Interviewer: A methionine lies in a strand of our target, a DUF4166 domain-containing protein from Ruegeria, with arginines close by.

The target sequence is: MPLALQQLHSNTGHYAGRCDIVEGRGWLIRLALHLGRFPRSANDIPVQVRIDRDDDTWQWVRDFDGHMTRSMLTFDHGADCVRERLGWLTLWLEPVVEAERLLIHIRGLSILGLRCPVFLLPRSSTVEWQSETGDFCFDVSAKMPGLGVLIRYRGWLKPVHVQMDPD

The starting nanobody is: QVQLQESGGGLVQPGGSLRLSCAASGRTFSTYDMSWFRQAPGKEREFVAVAFGGGGGPFYADSVQGRFTVSRDDAKNTVYLQMNSLKPEDTAVYYCAITAPRGRIFNPDYWGQGTQVTVSA

How do they meet?

Designer: All the structures and outcomes here are computed predictions, and none is measured. Numbering runs sequentially along each chain, without an antibody scheme. That methionine, the target's Met72, touches the binder's Phe47, Phe52, Phe59 and Ile105, while the binder's Asp33 pairs with target Arg70.

Interviewer: Take the binder's arginine 104 to asparagine and asparagine 107 to lysine. Arg104 forms a salt bridge with target Asp52 but sits near target Arg50; Asn107 has no lasting contact.

Designer: The predicted effect is positive, and this becomes the incumbent, the best design so far. Asn104 hydrogen-bonds to Asp52, plausibly keeping a polar partner without repelling Arg50. Lys107 finds no regular partner, though its contribution isn't isolated.

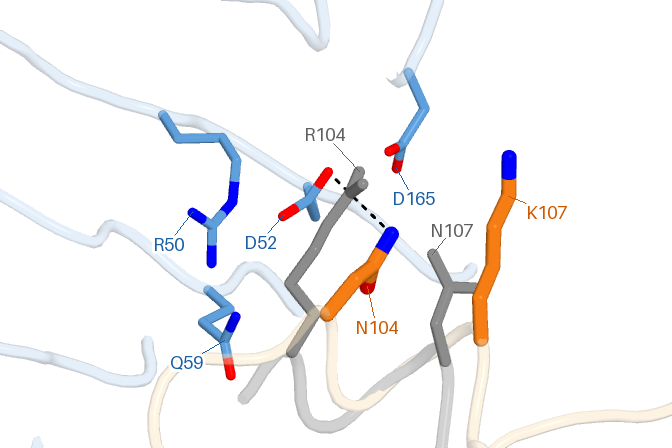
Arginine 104 to asparagine and asparagine 107 to lysine near target Arg50, Asp52 and Gln59, with old side chains gray, new ones orange and target residues blue. Dashes in these pictures mark polar contacts in a single prediction; a bond that most other predictions lack is treated as absent in the text.

Interviewer: What about glycine 56 to tyrosine with asparagine 104 to histidine? Gly56's backbone bonds to target Arg85, and Asn104 to target Asp52.

Designer: They are predicted to weaken binding greatly. No reliable pose emerges, so contacts can't explain the loss.

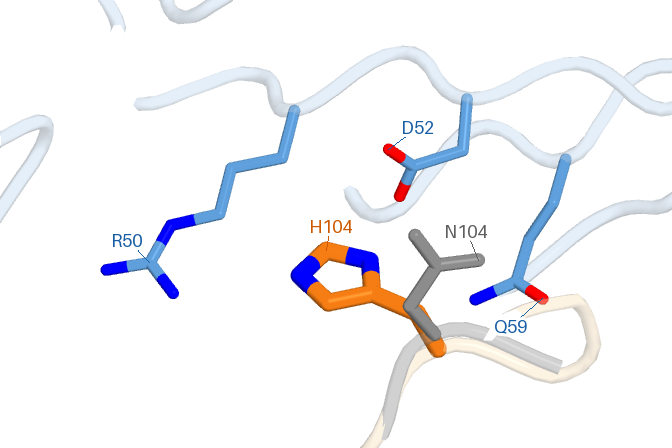
Asparagine 104 to histidine, with target Arg50, Asp52 and Gln59.

Interviewer: Consider glycine 54 to aspartate and arginine 102 to glycine. Gly54 has no regular partner; Arg102 rests on target Met68, its backbone bonding to Arg50.

Designer: This pair is predicted to strengthen binding, and both swaps join the incumbent. The binder's Asp54 forms salt bridges with target Arg70 and Arg85 and a backbone bond to Arg37. Gly102 keeps the Arg50 bond. Both swaps make the binder less positive, which may suit this arginine-rich surface.

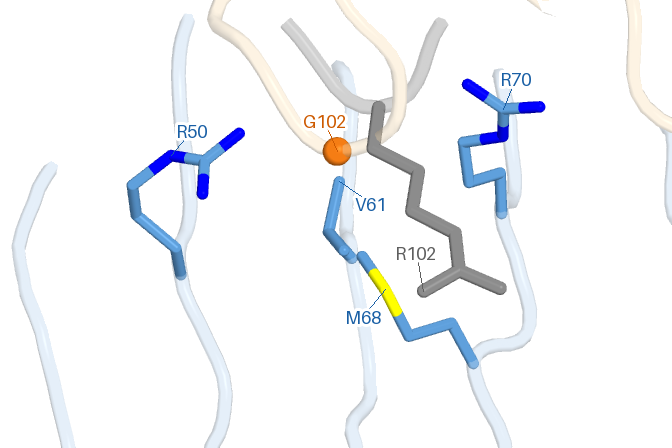
Arginine 102 to glycine, with target Arg50, Met68 and Arg70.

Interviewer: And aspartate 33 to phenylalanine with glycine 53 to leucine? Asp33 pairs with target Arg70, which Gly53 grazes.

Designer: The predicted effect is strongly negative. Both newcomers lie against Arg70, but neither offsets its charge, and the binder's Phe52 loses target Met72 and Arg85. Nonpolar bulk seems a poor substitute for the salt bridge.

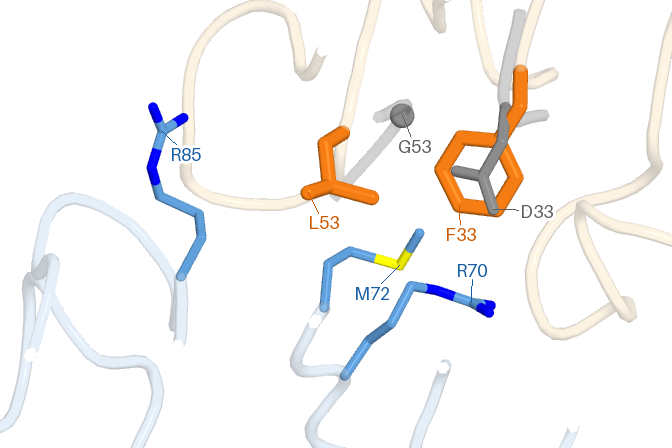
Aspartate 33 to phenylalanine and glycine 53 to leucine, with target Arg70, Met72 and Arg85.

Interviewer: Suppose aspartate 33 to phenylalanine comes with glycine 56 to aspartate. Asp33 holds target Arg70; Gly56 skims Arg85, Gly87 and Trp88.

Designer: That is predicted to weaken binding. Phe33 rests on Arg70, and Asp56 pairs with target Arg37, Arg70 and Arg85, while the binder's Asp54 loses Arg85. The new acid may compete with its neighbor without making up for Asp33.

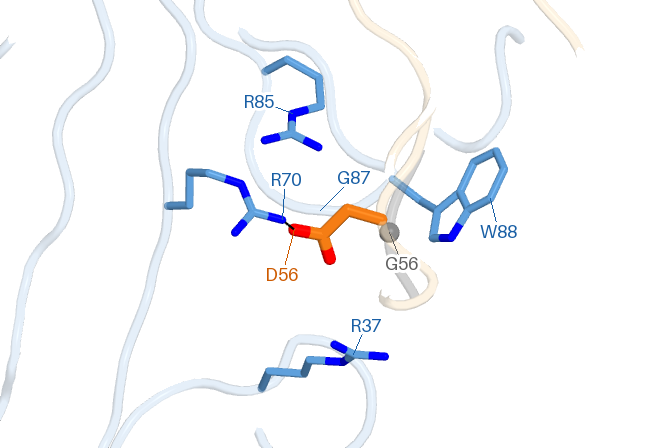
Glycine 56 to aspartate, with target Arg37, Arg70 and Arg85.

Interviewer: How about aspartate 54 to tyrosine and isoleucine 105 to asparagine? The binder's Asp54 engages target Arg37, Arg70 and Arg85; Ile105 lies on Gln59 and Met72.

Designer: The predicted effect is large and negative. Tyr54 finds no stable partner, and Asn105 hydrogen-bonds to Gln59 but leaves Met72. Losing salt bridges and nonpolar contact together probably explains it.

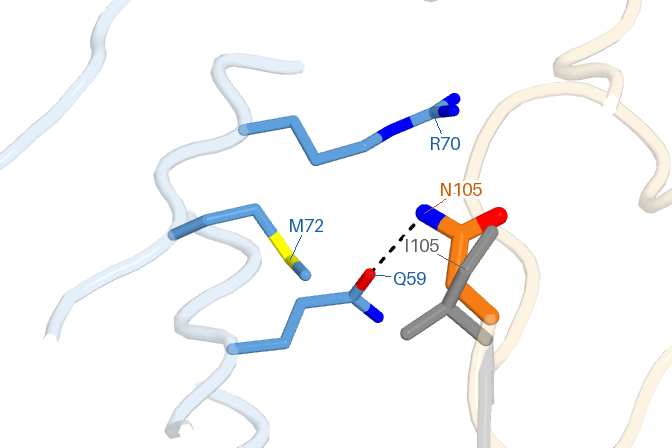
Isoleucine 105 to asparagine, with target Gln59, Arg70 and Met72.

Interviewer: Take aspartate 33 to tryptophan with phenylalanine 59 to valine. Asp33 pairs with target Arg70; Phe59 covers Thr57, Met72, Thr74 and Arg85.

Designer: These are predicted to weaken binding severely. The variant has no trustworthy pose; removing a charge pair and a broad ring is a possible cause.

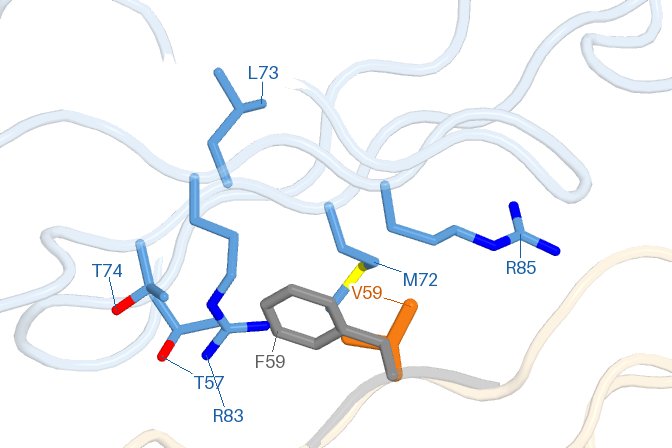
Phenylalanine 59 to valine, laid onto the earlier pose, with target Thr57, Met72, Thr74 and Arg85.

Interviewer: What of aspartate 54 to glycine and asparagine 104 to proline? The binder's Asp54 bridges target Arg70 and Arg85, and Asn104 bonds to Asp52.

Designer: The predicted effect is sharply negative. Gly54 only brushes target Trp88, and Pro104 only brushes Gln59. Both polar anchors disappear, and proline may also constrain the CDR3 loop.

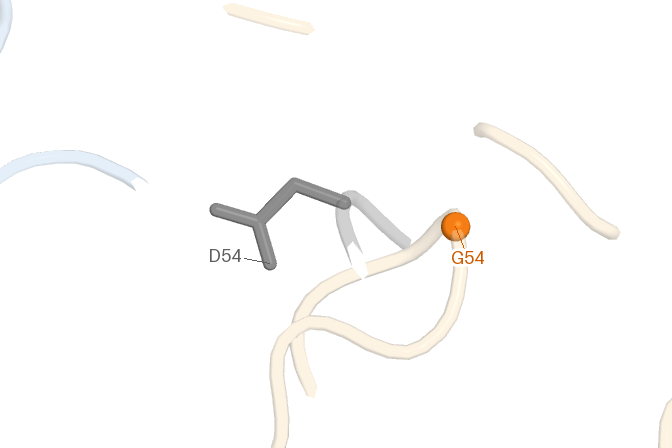
Aspartate 54 to glycine, with the old binder laid onto the new pose and no target residue close enough to draw.

Interviewer: Then phenylalanine 59 to leucine with proline 101 to leucine? Phe59 spans target Thr57, Met72, Thr74 and Arg85; Pro101 grazes Arg70.

Designer: The swaps are predicted to weaken binding. Leu101 gains target Met68, but Leu59 hardly reaches the ring's former partners. Being hydrophobic may not suffice at 59 without the ring's breadth.

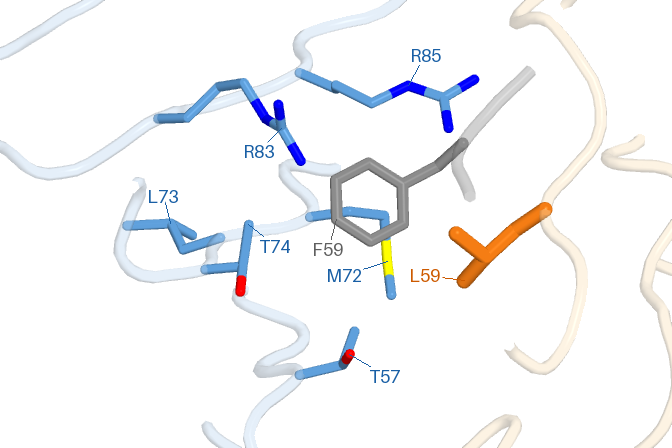
Phenylalanine 59 to leucine, with target Thr57, Met72, Thr74 and Arg85.

Interviewer: Pair phenylalanine 59 to leucine with phenylalanine 106 to glutamate. Both rings touch target Thr57 and Met72, and Phe106 also contacts target Asp52, Arg53, Asp54, Trp58 and Gln59.

Designer: Here the predicted effect is heavily negative. No dependable pose remains, though an acid would plausibly sit badly between two target aspartates.

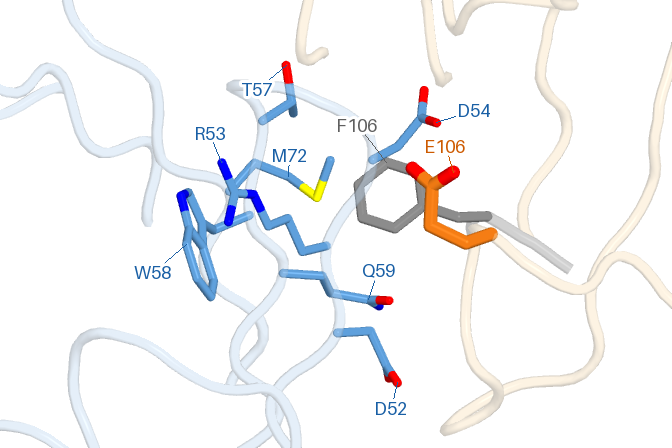
Phenylalanine 106 to glutamate, laid onto the earlier pose, with target Asp52, Asp54 and Met72.

Interviewer: What about glycine 53 to alanine and glycine 103 to leucine? Gly53 skims target Arg70; Gly103's backbone bonds to Arg50 and Gln59.

Designer: They are predicted to weaken binding substantially. Ala53 has no consistent contact, Leu103 keeps only the Gln59 bond, and the binder's Phe52, Asp54 and Gly57 lose contacts with target Arg85. Perhaps CDR2 needs glycine's flexibility at 53, but the swaps can't be separated.

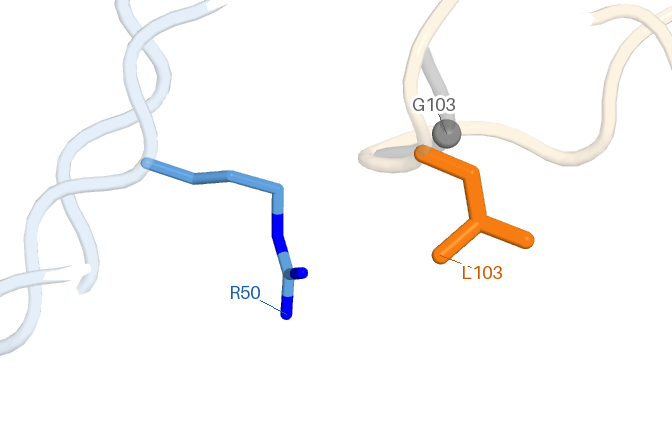
Glycine 103 to leucine, with target Arg50.

Interviewer: And aspartate 54 to glycine with asparagine 104 to valine? The binder's Asp54 holds target Arg70 and Arg85, and Asn104 bonds to Asp52.

Designer: The predicted effect is very negative. Gly54 has no lasting partner; Val104 touches Asp52 but its side chain cannot hydrogen-bond. Since the first variant also has Gly54, that lost bond may matter.

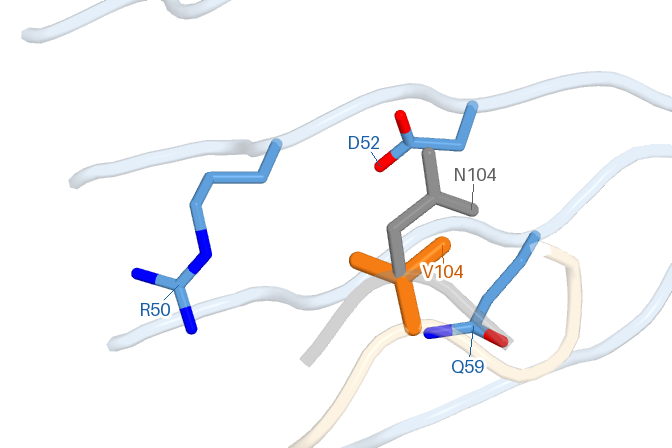
Asparagine 104 to valine, with target Arg50, Asp52 and Gln59.

Interviewer: Consider glycine 55 to tyrosine and glycine 103 to arginine. Gly55's backbone bonds to target Trp88, and Gly103's to Arg50 and Gln59.

Designer: This variant is predicted to strengthen binding and becomes the incumbent. Tyr55 hydrogen-bonds to the backbone of target Leu35 and nestles against Gly36, Arg37, Gly87 and Trp88. Arg103 retains just the Gln59 bond, and the binder's Asp54 loses Arg85. The ring's added surface is the likelier benefit, though it isn't isolated.

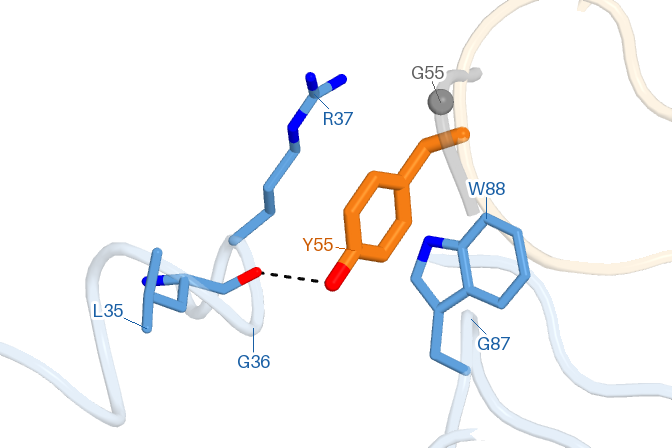
Glycine 55 to tyrosine, with target Leu35, Gly36, Arg37, Gly87 and Trp88.

Interviewer: How about glycine 56 to alanine with phenylalanine 106 to leucine? Gly56 skims target Gly87 and Trp88; Phe106 covers Met72 and the strands around Thr57.

Designer: The predicted effect is markedly negative. Ala56 gains target Trp88 and a backbone bond to Arg85, but the binder's Tyr55 loses Leu35, Gly36 and Arg37. Leu106 no longer reaches Met72. A displaced loop, a shorter anchor or both could be responsible.

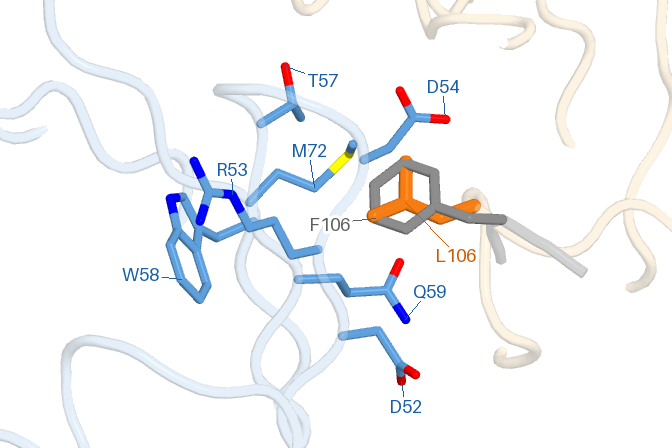
Phenylalanine 106 to leucine, with target Thr57, Gln59 and Met72.

Interviewer: Take aspartate 54 to tryptophan and lysine 107 to histidine. The binder's Asp54 now just grazes target Arg37, and Lys107 grazes Asp167.

Designer: The predicted effect is roughly neutral, so the incumbent stays. Trp54 settles on target Val61, Met68, Thr69 and Arg70, Tyr55 rearranges its contacts, and His107 has no regular partner. With its salt bridges already gone, the aspartate may be replaceable.

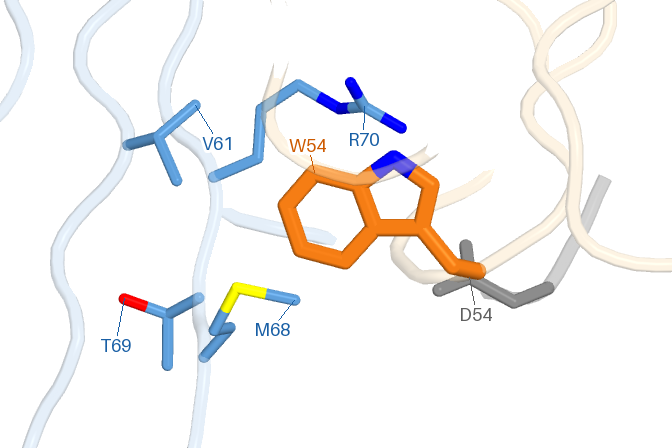
Aspartate 54 to tryptophan, with target Val61, Met68, Thr69 and Arg70.

Interviewer: And tyrosine 55 to glutamate with glycine 102 to alanine? Tyr55 sits between target Leu35, Arg37 and Trp88; Gly102 brushes Val61, Met68 and Arg70.

Designer: The pair is predicted to weaken binding. Ala102's backbone bonds to target Arg50, but Glu55 makes only glancing contacts, even with Arg37 and Arg85. This patch seems to prefer a ring to a charge.

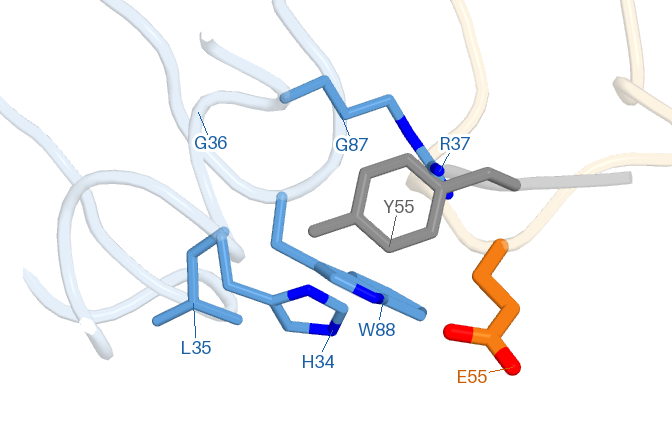
Tyrosine 55 to glutamate, with target Leu35, Arg37 and Trp88.

Interviewer: What of phenylalanine 52 to tyrosine with phenylalanine 106 to leucine? Both rings touch target Met72, and Phe52 also touches Arg70.

Designer: That is predicted to weaken binding considerably. Tyr52 scarcely meets Met72, and Leu106 again misses it while keeping its other partners. Aromatic cover on this methionine looks important.

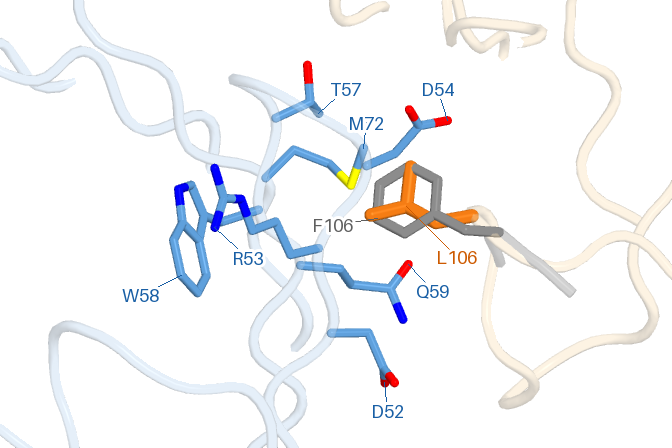
Phenylalanine 106 to leucine, with target Asp52, Trp58 and Met72.

Interviewer: And phenylalanine 52 to tryptophan with phenylalanine 106 to arginine, replacing those same rings on target Met72?

Designer: The predicted effect is negative, by a wide margin. The nanobody adopts a different pose, with Trp52 on target Gln59, Val61 and Arg70, and Arg106 pairing with target Asp63. Neither holds Met72, which suggests the original anchoring is lost.

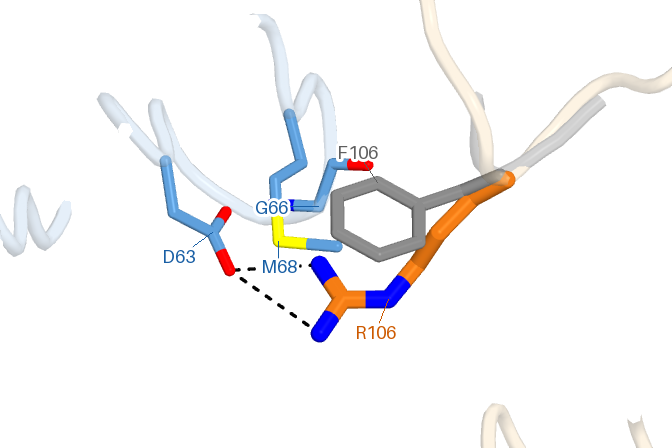
Phenylalanine 106 to arginine, with the old binder laid onto the new pose, near target Asp63, Gly66 and Met68.

Interviewer: Which design comes out best overall?

Designer: The one carrying Asp54, Tyr55, Gly102, Arg103, Asn104 and Lys107. It is predicted to bind far more strongly than the start, with a confidently modelled interface.

Its sequence is: QVQLQESGGGLVQPGGSLRLSCAASGRTFSTYDMSWFRQAPGKEREFVAVAFGDYGGPFYADSVQGRFTVSRDDAKNTVYLQMNSLKPEDTAVYYCAITAPGRNIFKPDYWGQGTQVTVSA

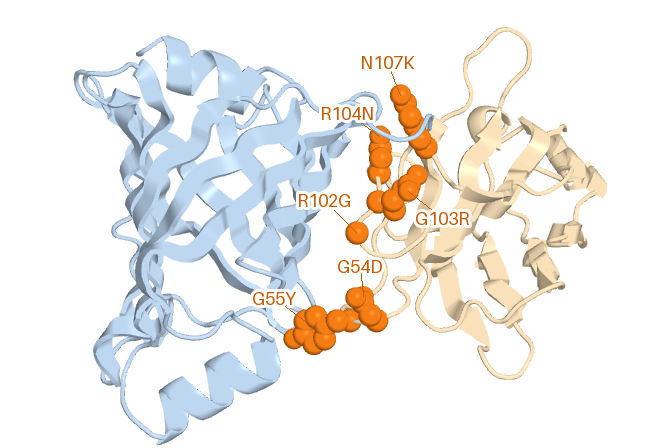
The final complex, target pale blue and binder pale orange, with side chains that differ from the start as orange spheres.

Interviewer: So what does this target want?

Designer: The predictions favor phenylalanines at binder positions 52, 59 and 106 around target Met72, with Ile105 on Gln59. They favor Asp33 opposite target Arg70, a small hydrogen-bonding side chain at 104 facing Asp52, and tyrosine at 55 between Leu35 and Trp88. The binder's Gly57 and Pro58 hold target Arg85 through their backbones, while position 54 appears more flexible in its requirements once Tyr55 is present.

Since the swaps come in pairs, individual blame is uncertain. Still, the predictions argue against shrinking the phenylalanines, charging position 106, making 33 nonpolar, or adding side chains at glycines 53 and 56.